The target is the protein-export chaperone SecB from Lactobacillus.

Target sequence: MNQESKISGFQFKNPILTKLNYNINPVGLKKIGNIQTNIRVDNSLKEKKEAIVALNLKMGNEDTAFALEIEMQSKFKWNKSFNANQIDNLLNQNAPALLLSYMRPLVSETTGYGFNSVMLPFIDFSNNSTNHE

Starting minibinder sequence: DDDDDDDFVYLYFERVGGVWYLTLELDGEPYPVPPVPGSVPGDDELSPEIQQRAWNDFIQNAAPLIRRLRRRRRRRRR

Structure prediction before any mutation:
Amino acid sequence: MNQESKISGFQFKNPILTKLNYNINPVGLKKIGNIQTNIRVDNSLKEKKEAIVALNLKMGNEDTAFALEIEMQSKFKWNKSFNANQIDNLLNQNAPALLLSYMRPLVSETTGYGFNSVMLPFIDFSNNSTNHE
Amino acid sequence: DDDDDDDFVYLYFERVGGVWYLTLELDGEPYPVPPVPGSVPGDDELSPEIQQRAWNDFIQNAAPLIRRLRRRRRRRRR
Repeated sequence: MNQESKISGFQFKNPILTKLNYNINPVGLKKIGNIQTNIRVDNSLKEKKEAIVALNLKMGNEDTAFALEIEMQSKFKWNKSFNANQIDNLLNQNAPALLLSYMRPLVSETTGYGFNSVMLPFIDFSNNSTNHE
Repeated sequence: DDDDDDDFVYLYFERVGGVWYLTLELDGEPYPVPPVPGSVPGDDELSPEIQQRAWNDFIQNAAPLIRRLRRRRRRRRR
């Protein structure tokens, strides 16, 4: 195929929102603290060059002015030219980063209805190459 | 690939006029994005490191673009 040998292509389905929890504590600390992320990879379809990747993100806790948890997931497909390192990068770096880009406007809009809108920062997933499921 | 094919976004690298692009494709329509950083005219192959760098530069801000393109296509099909 004319574009296959030079193209490291992958595909993803429009991500879906699987969890959104937002709680406000008016007497809580305004400093939100660390953002916690967790990546889940479902490799049951790996033989078909497919996987489901979910990113879970939490910020705040019971002591802060708000607590937010959001989870999004999608199906990712890659072509047969991907080597093992490319698959690992896709599932544990690119896919979570993509899901984060979909989360960013949702978090901004949701928190904007609270005390102040939060813009998710750039998150480096390069050290999160482990499967948690 | 069975029941999900119409909702997939395709991303790939494509060489056009001697320059590599990261190309986003929706419903068979390609949307090339800015040239891949570190790409030079005459390169026959795009290294995995340059591919990952280009992806890192693009992907964390991809959703607004993809959502805008999908809204445009729905209106056009109407």

All structures and effects on binding described here are computed predictions, and none has been measured.

## Step 1: P37A

One would expect the P37A variant to bind the target about as tightly as the parent sequence (the best design so far, here the starting one). Pro37 lies in a binder loop and makes no lasting contact with SecB, and neither does the alanine that replaces it. Removing a proline ring frees the backbone, but that seems to matter little away from the interface. The parent sequence keeps Pro37.

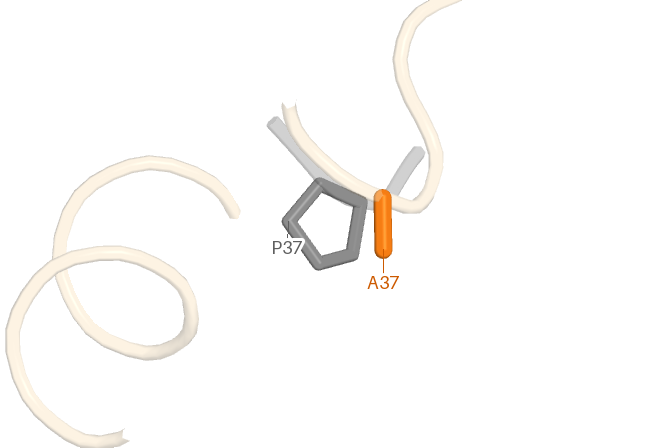
P37A, with no target residue near enough to draw; in the close-ups the old side chain is gray, the new one orange and target residues blue. Each close-up shows one of several predicted models, with close polar atoms joined by dashes; a bond that most other predictions lack is treated as absent in the text.

## Step 2: F8A

Swap in F8A and the binder is predicted to bind much like the parent sequence. Phe8, in the binder's first strand, rests against the target's Gln11, Phe12, Lys13, Lys75 and Lys77, whereas alanine only grazes Gln11 and Phe12. Most of these neighbors are polar and flexible, so the ring may gain less from covering them than its broad contact suggests. Phe8 stays.

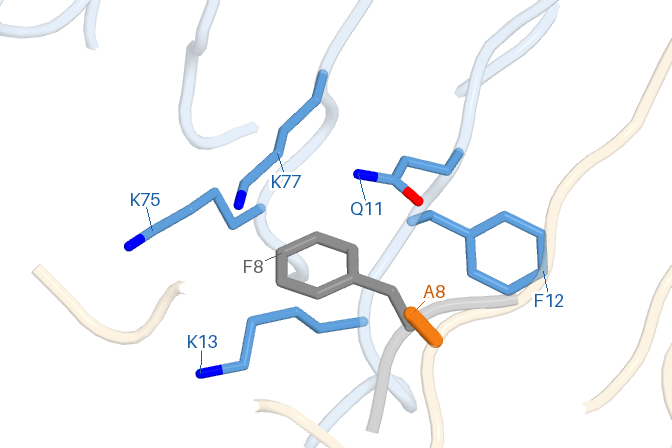
F8A with target residues Gln11, Phe12, Lys13, Lys75 and Lys77.

## Step 3: F8L

Once F8L is made, the modelled interaction with the target is about as strong as in the parent sequence. Leucine keeps the position hydrophobic, but of the target residues that Phe8 covers it packs only against Lys13. Taken with the alanine result, this suggests that position 8 needs neither an aromatic ring nor much bulk. The replacement is not kept.

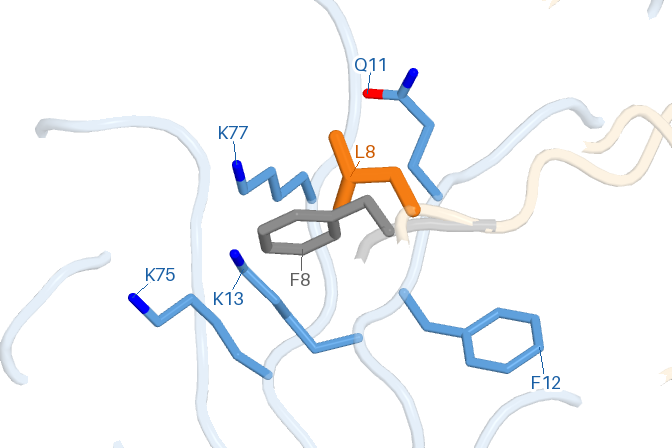
F8L with target residues Gln11, Phe12, Lys13, Lys75 and Lys77.

## Step 4: D4Y

For this binder, D4Y is predicted to be binding-neutral. Asp4, in the acidic loop at the binder's N-terminus, forms salt bridges with the target's Lys13 and Lys75. Tyrosine gives these up and instead lies against the target's Lys77 and hydrogen bonds to it. The new contacts may offset the old, or neither set may be worth much, since exposed charges are already well solvated by water. Asp4 remains.

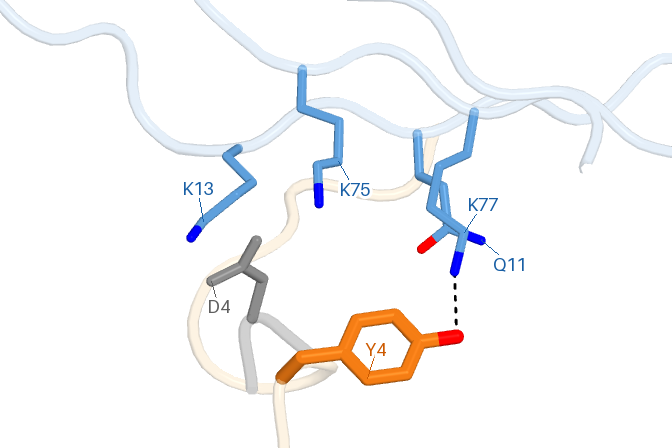
D4Y with target residues Gln11, Lys13, Lys75 and Lys77.

## Step 5: F8Q and I66W

With F8Q and I66W together, predicted affinity declines from that of the parent sequence. The variant cannot be placed reliably on the target, so there are no new contacts to compare. In the parent sequence, Phe8 covers the patch around the target's Lys13, and Ile66, in the binder's first helix, leans on the target's Phe12.

Position 8 has tolerated smaller side chains, which raises the suspicion that tryptophan is too bulky at 66. However, glutamine is polar where alanine and leucine are not, and neither replacement is tested alone, so the cause stays open. Both are dropped.

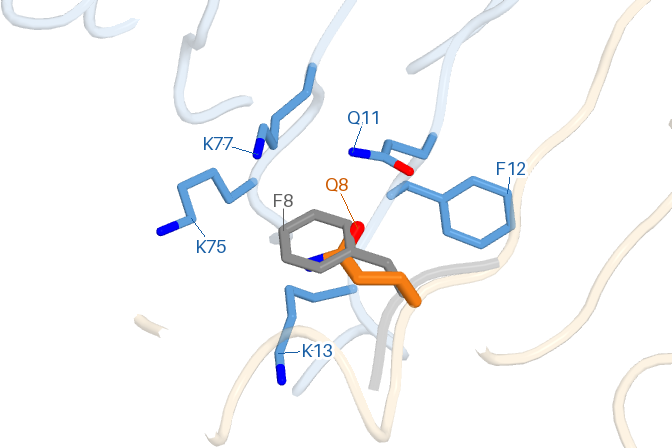
F8Q with target residues Gln11, Phe12, Lys13, Lys75 and Lys77.

## Step 6: Y12Q

One would expect the Y12Q variant to bind the target more weakly than the parent sequence. Tyr12, in the binder's first strand, only brushes the target's Ile7 and Gly9, and glutamine makes similarly faint contact from Lys6 through Gly9. Elsewhere, the binder's Gln51 loses its hydrogen bond to the target's Ser8. The binder's Leu11 gains a backbone hydrogen bond to Gly9, its Arg15 meets Ser5 and its Gln52 meets Asn89.

These mixed changes do not clearly explain the decline. One possibility is that tyrosine, which suits β-strands well, helps hold the binder's strand in shape. Tyr12 is retained.

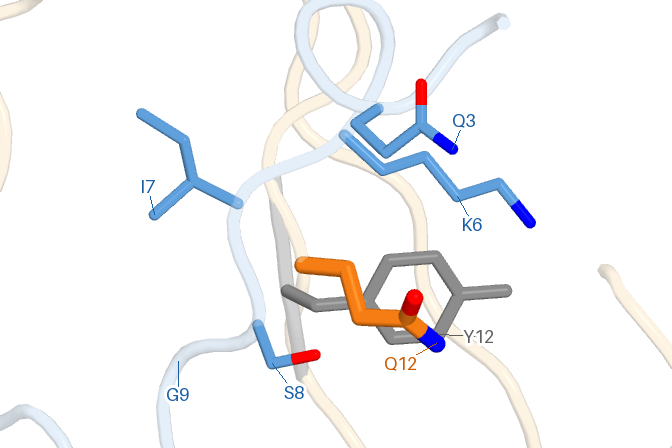
Y12Q with target residues Gln3, Lys6, Ile7, Ser8 and Gly9.

## Step 7: D44V

Swap in D44V and the modelled binder ends up binding about as well as the parent sequence. Position 44 is in a binder loop, and neither aspartate nor valine stays in touch with SecB from there. Trading a charge for a hydrophobic group presumably achieves nothing when there is no target surface to bury it against. Asp44 stays.

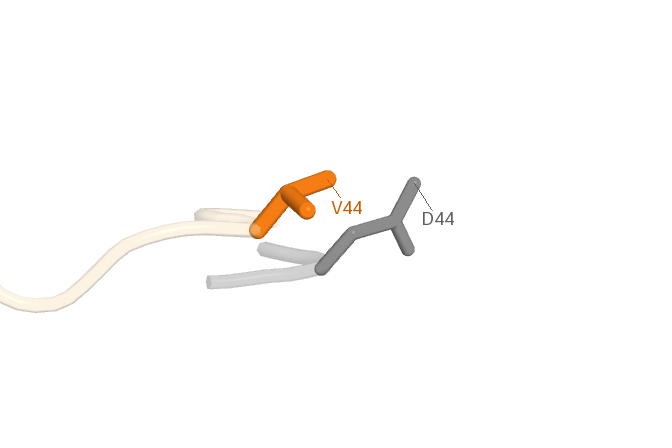
D44V, with no target residue near enough to draw.

## Step 8: I59K and I66Y

Once I59K and I66Y are made, the predicted interaction with the target is severely undermined. No dependable bound arrangement emerges for this variant. In the parent sequence, Ile59 of the binder's first helix packs against Asn94, Ala97 and Leu98 of a target helix, and its backbone hydrogen bonds to Ser101. Ile66 sits against the target's Phe12.

Lysine would bring a charge to a largely nonpolar spot, and tyrosine would need more room than isoleucine. Either could disturb the seating of the helix, and this step cannot separate them. Neither is carried forward.

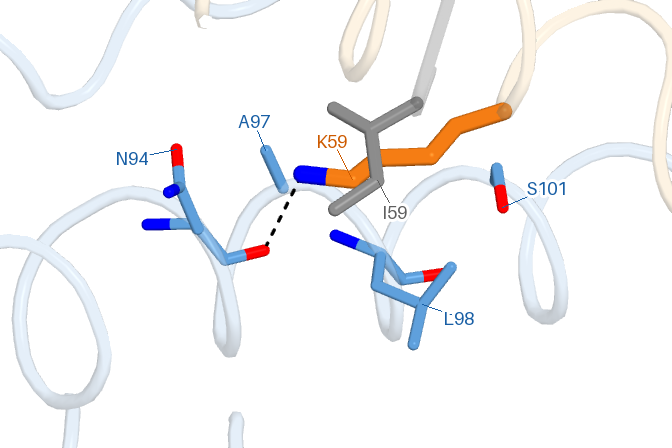
I59K with target residues Asn94, Ala97, Leu98 and Ser101.

## Step 9: V9S

For this binder, V9S is expected to leave binding about where the parent sequence has it. Val9, in the first strand, pairs with the target's Phe12 through a backbone hydrogen bond and also packs against it. Serine does both as well. The position appears to work mainly through its backbone, which a small polar residue can also supply. The parent sequence keeps Val9.

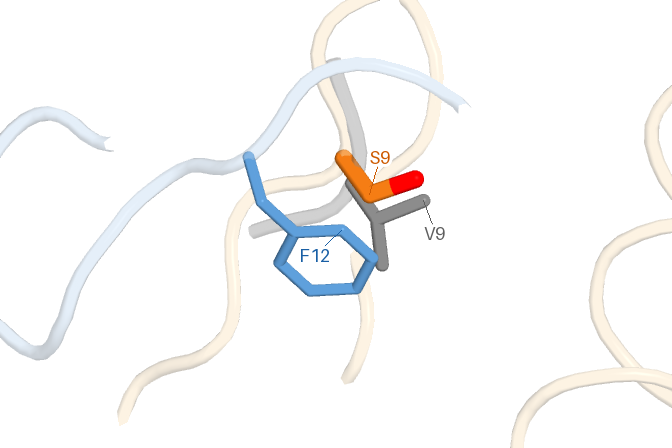
V9S with target residue Phe12.

## Step 10: Y12H

With Y12H, computed affinity falls below that of the parent sequence. Tyr12 has only light contact with the target's Ile7 and Gly9, yet the histidine variant yields no trustworthy placement on SecB, so contacts offer no explanation. Histidine is aromatic, but smaller and more polar than tyrosine. Since glutamine also fares worse here, the large ring may matter, perhaps by supporting the binder's own fold. Tyr12 stays.

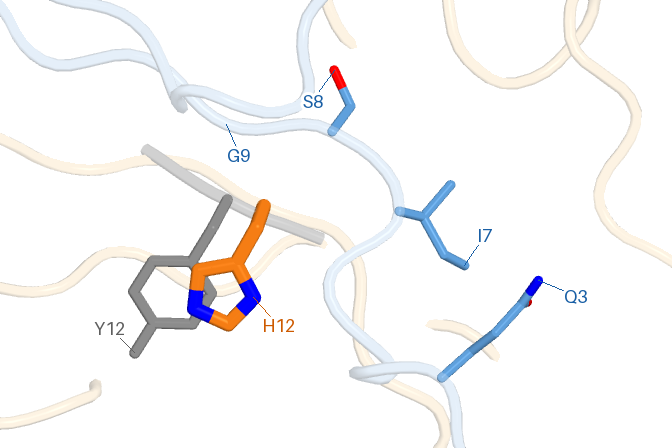
Y12H with target residues Gln3, Ile7, Ser8 and Gly9.

## Step 11: L11V

One would expect the L11V variant to bind the target more tightly than the parent sequence. Leu11, in the first strand, forms a backbone hydrogen bond with the target's Phe10 and packs against Phe10 and Phe12. Valine preserves all of this, while the binder's Ala63 stops packing against the target's Ser101.

No added contact accounts for the gain. Valine is β-branched and favors an extended backbone, so it may steady the strand pairing while still presenting a hydrophobic surface to the target's rings. L11V becomes part of the parent sequence.

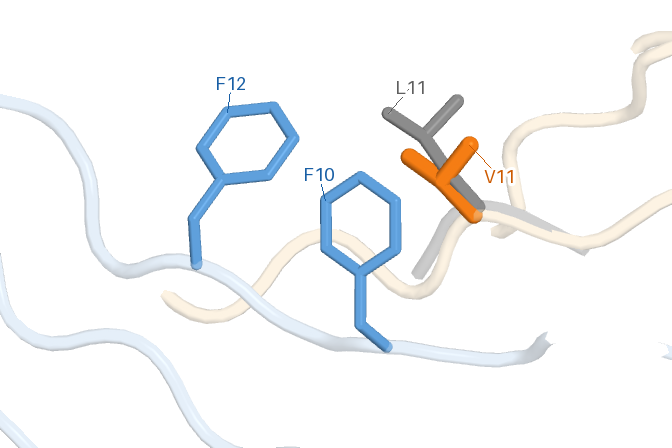
L11V with target residues Phe10 and Phe12.

## Step 12: I59A

Swap in I59A and the design ends up a stronger binder in the prediction. In the current parent sequence, Ile59 packs against the target's Ala97 and Leu98 and makes a backbone hydrogen bond to Ser101. Alanine loses that bond but keeps the packing and also reaches Asn94.

Other contacts shift too. The binder's Trp55 gives up its packing and hydrogen bond with the target's Asn94 and gains contact with Phe82. The binder's Gln52 now meets Asn89, and its Tyr12 meets Ser8 as its Gln51 loses the hydrogen bond there. A plausible reading is that a small, helix-favoring side chain lets the binder's helix settle more comfortably against the target's. I59A is carried forward.

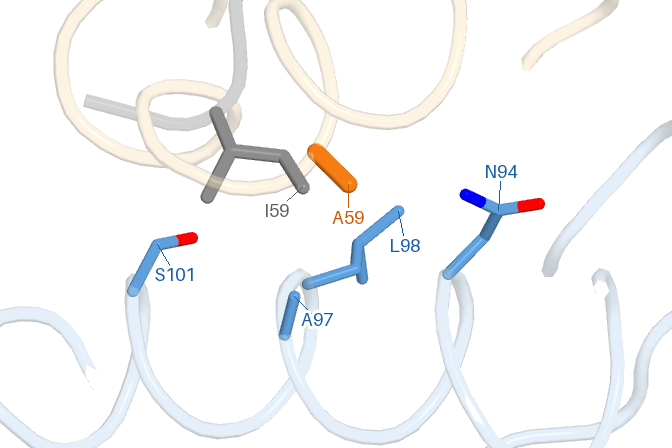
I59A with target residues Asn94, Ala97, Leu98 and Ser101.

## Step 13: D7N and W55F

Once D7N and W55F are made, the modelled interaction with the target is strengthened. In the loop just before the binder's first strand, Asp7 packs against the target's Lys13. The uncharged Asn7 instead makes a backbone hydrogen bond with the target's Asn14, a bond also seen in the starting design. In the first helix, Phe55 packs against the target's Phe10 and Phe82, just as Trp55 does in the parent sequence.

Asparagine may help extend the strand pairing. Phenylalanine may suit the aromatic site now that the tryptophan no longer hydrogen bonds to Asn94. Neither replacement is tested alone, so the credit belongs to the pair, and both enter the parent sequence.

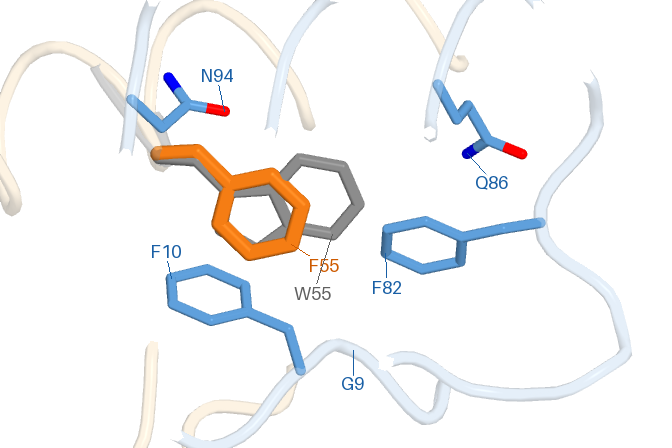
W55F with target residues Gly9, Phe10, Phe82, Gln86 and Asn94.

## Step 14: E14Q

For this binder, E14Q is computed to make no real difference to binding. Glu14, in the first strand, packs against the target's Lys6, whereas glutamine only skims Ser5 and Lys6. The binder's neighboring Arg15 picks up contact with Ser5. Although a glutamate beside a lysine looks favorable, the charge seems to contribute little. Glu14 remains.

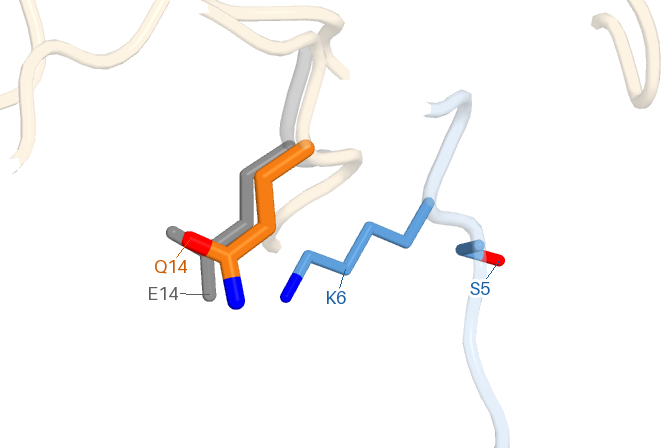
E14Q with target residues Ser5 and Lys6.

## Step 15: Y10T and E14Q

With Y10T and E14Q together, predicted affinity shows no real departure from the parent sequence. Tyr10, in the first strand, packs against the target's Gln11 and hydrogen bonds to it, and threonine does the same. Gln14 again has only light contact with the target's Ser5 and Lys6. The binder's Val11 gains a backbone hydrogen bond to Gly9, its Gln52 a hydrogen bond to Gln93, and its Arg15 contact with Ser5.

Because E14Q alone is neutral, Y10T appears to be tolerated too, perhaps because threonine suits a strand and can still hydrogen bond. Neither replacement is kept.

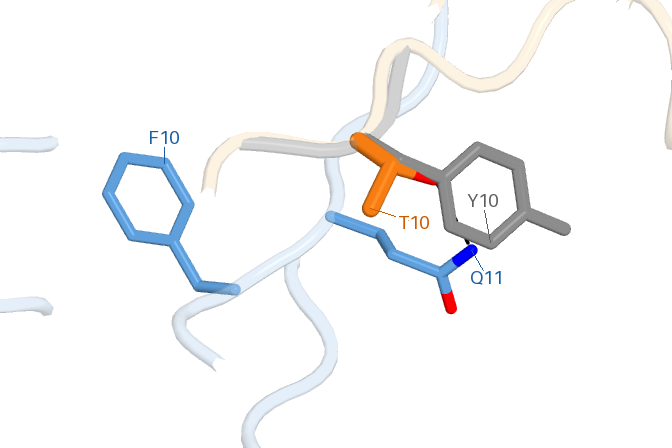
Y10T with target residues Phe10 and Gln11.

## Step 16: A59Q

One would expect the A59Q variant to bind the target much more weakly than the parent sequence. Ala59 fits against the target's Asn94, Ala97 and Leu98. Glutamine still packs against Asn94 and Ala97 and adds a hydrogen bond to Asn94, but it loses Leu98. The binder's adjacent Phe58 also comes away from the target's Phe10 and Phe12.

The long polar side chain probably displaces the helix, costing more in hydrophobic packing than the hydrogen bond returns. This fits the preference for alanine over isoleucine and the poor showing of the variant containing Lys59. Ala59 stays.

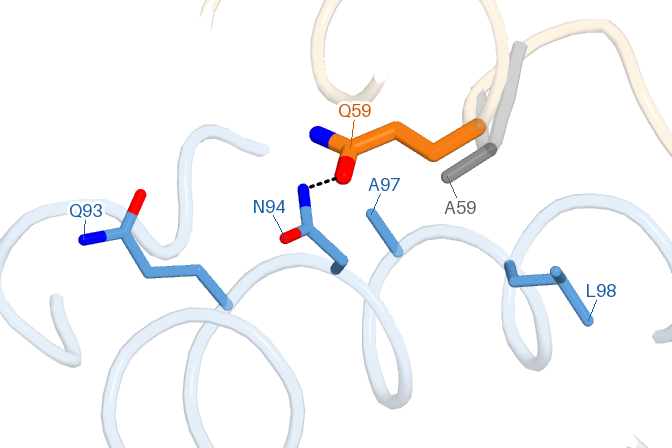
A59Q with target residues Gln93, Asn94, Ala97 and Leu98.

## The resulting design

The best design comes from step 13 and carries D7N, L11V, W55F and I59A. It is predicted to bind far better than the starting design, and its interface is modelled with confidence.

Final sequence: DDDDDDNFVYVYFERVGGVWYLTLELDGEPYPVPPVPGSVPGDDELSPEIQQRAFNDFAQNAAPLIRRLRRRRRRRRR

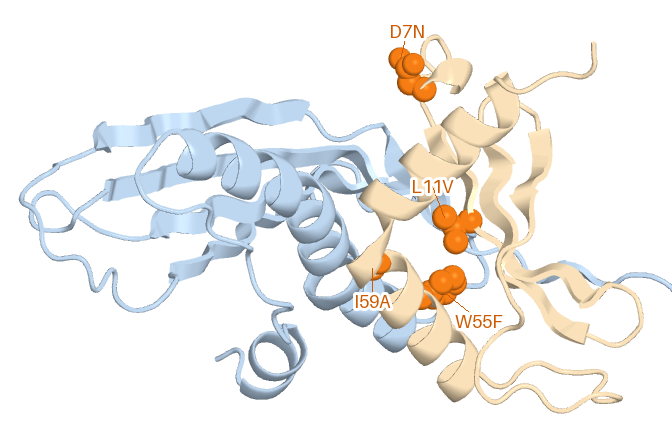
The whole final complex, with the target in pale blue, the binder in pale orange and the side chains that differ from the start as orange spheres.

## What SecB wants from a binder

The predictions favor a binder that lays a strand along the target from Ser5 to Asn14. Binder residues 7, 9, 11, 13 and 15 pair backbone to backbone with the target's Asn14, Phe12, Phe10, Ile7 and Ser5, respectively. Position 11 does better with β-branched, hydrophobic valine than with leucine, and position 12 does better with tyrosine than with glutamine or histidine. Positions 8, 9, 10 and 14 accept the alternatives described above when the helix is left alone, and the loop replacements at 4, 37 and 44 bring no predicted gain.

They also favor a helix with a close-fitting nonpolar face. The binder's Phe55, Phe58 and Ile66 meet the aromatic surface formed by the target's Phe10, Phe12 and Phe82, while its Ala59, Ala62 and Ala63 lie against the target helix from Asn94 to Tyr102. Phe55 is supported as a replacement only together with Asn7. The clearest preference is for a small, nonpolar residue at 59, where long polar or charged side chains are best avoided. Large aromatics at 66 also call for caution, although they appear only alongside other replacements.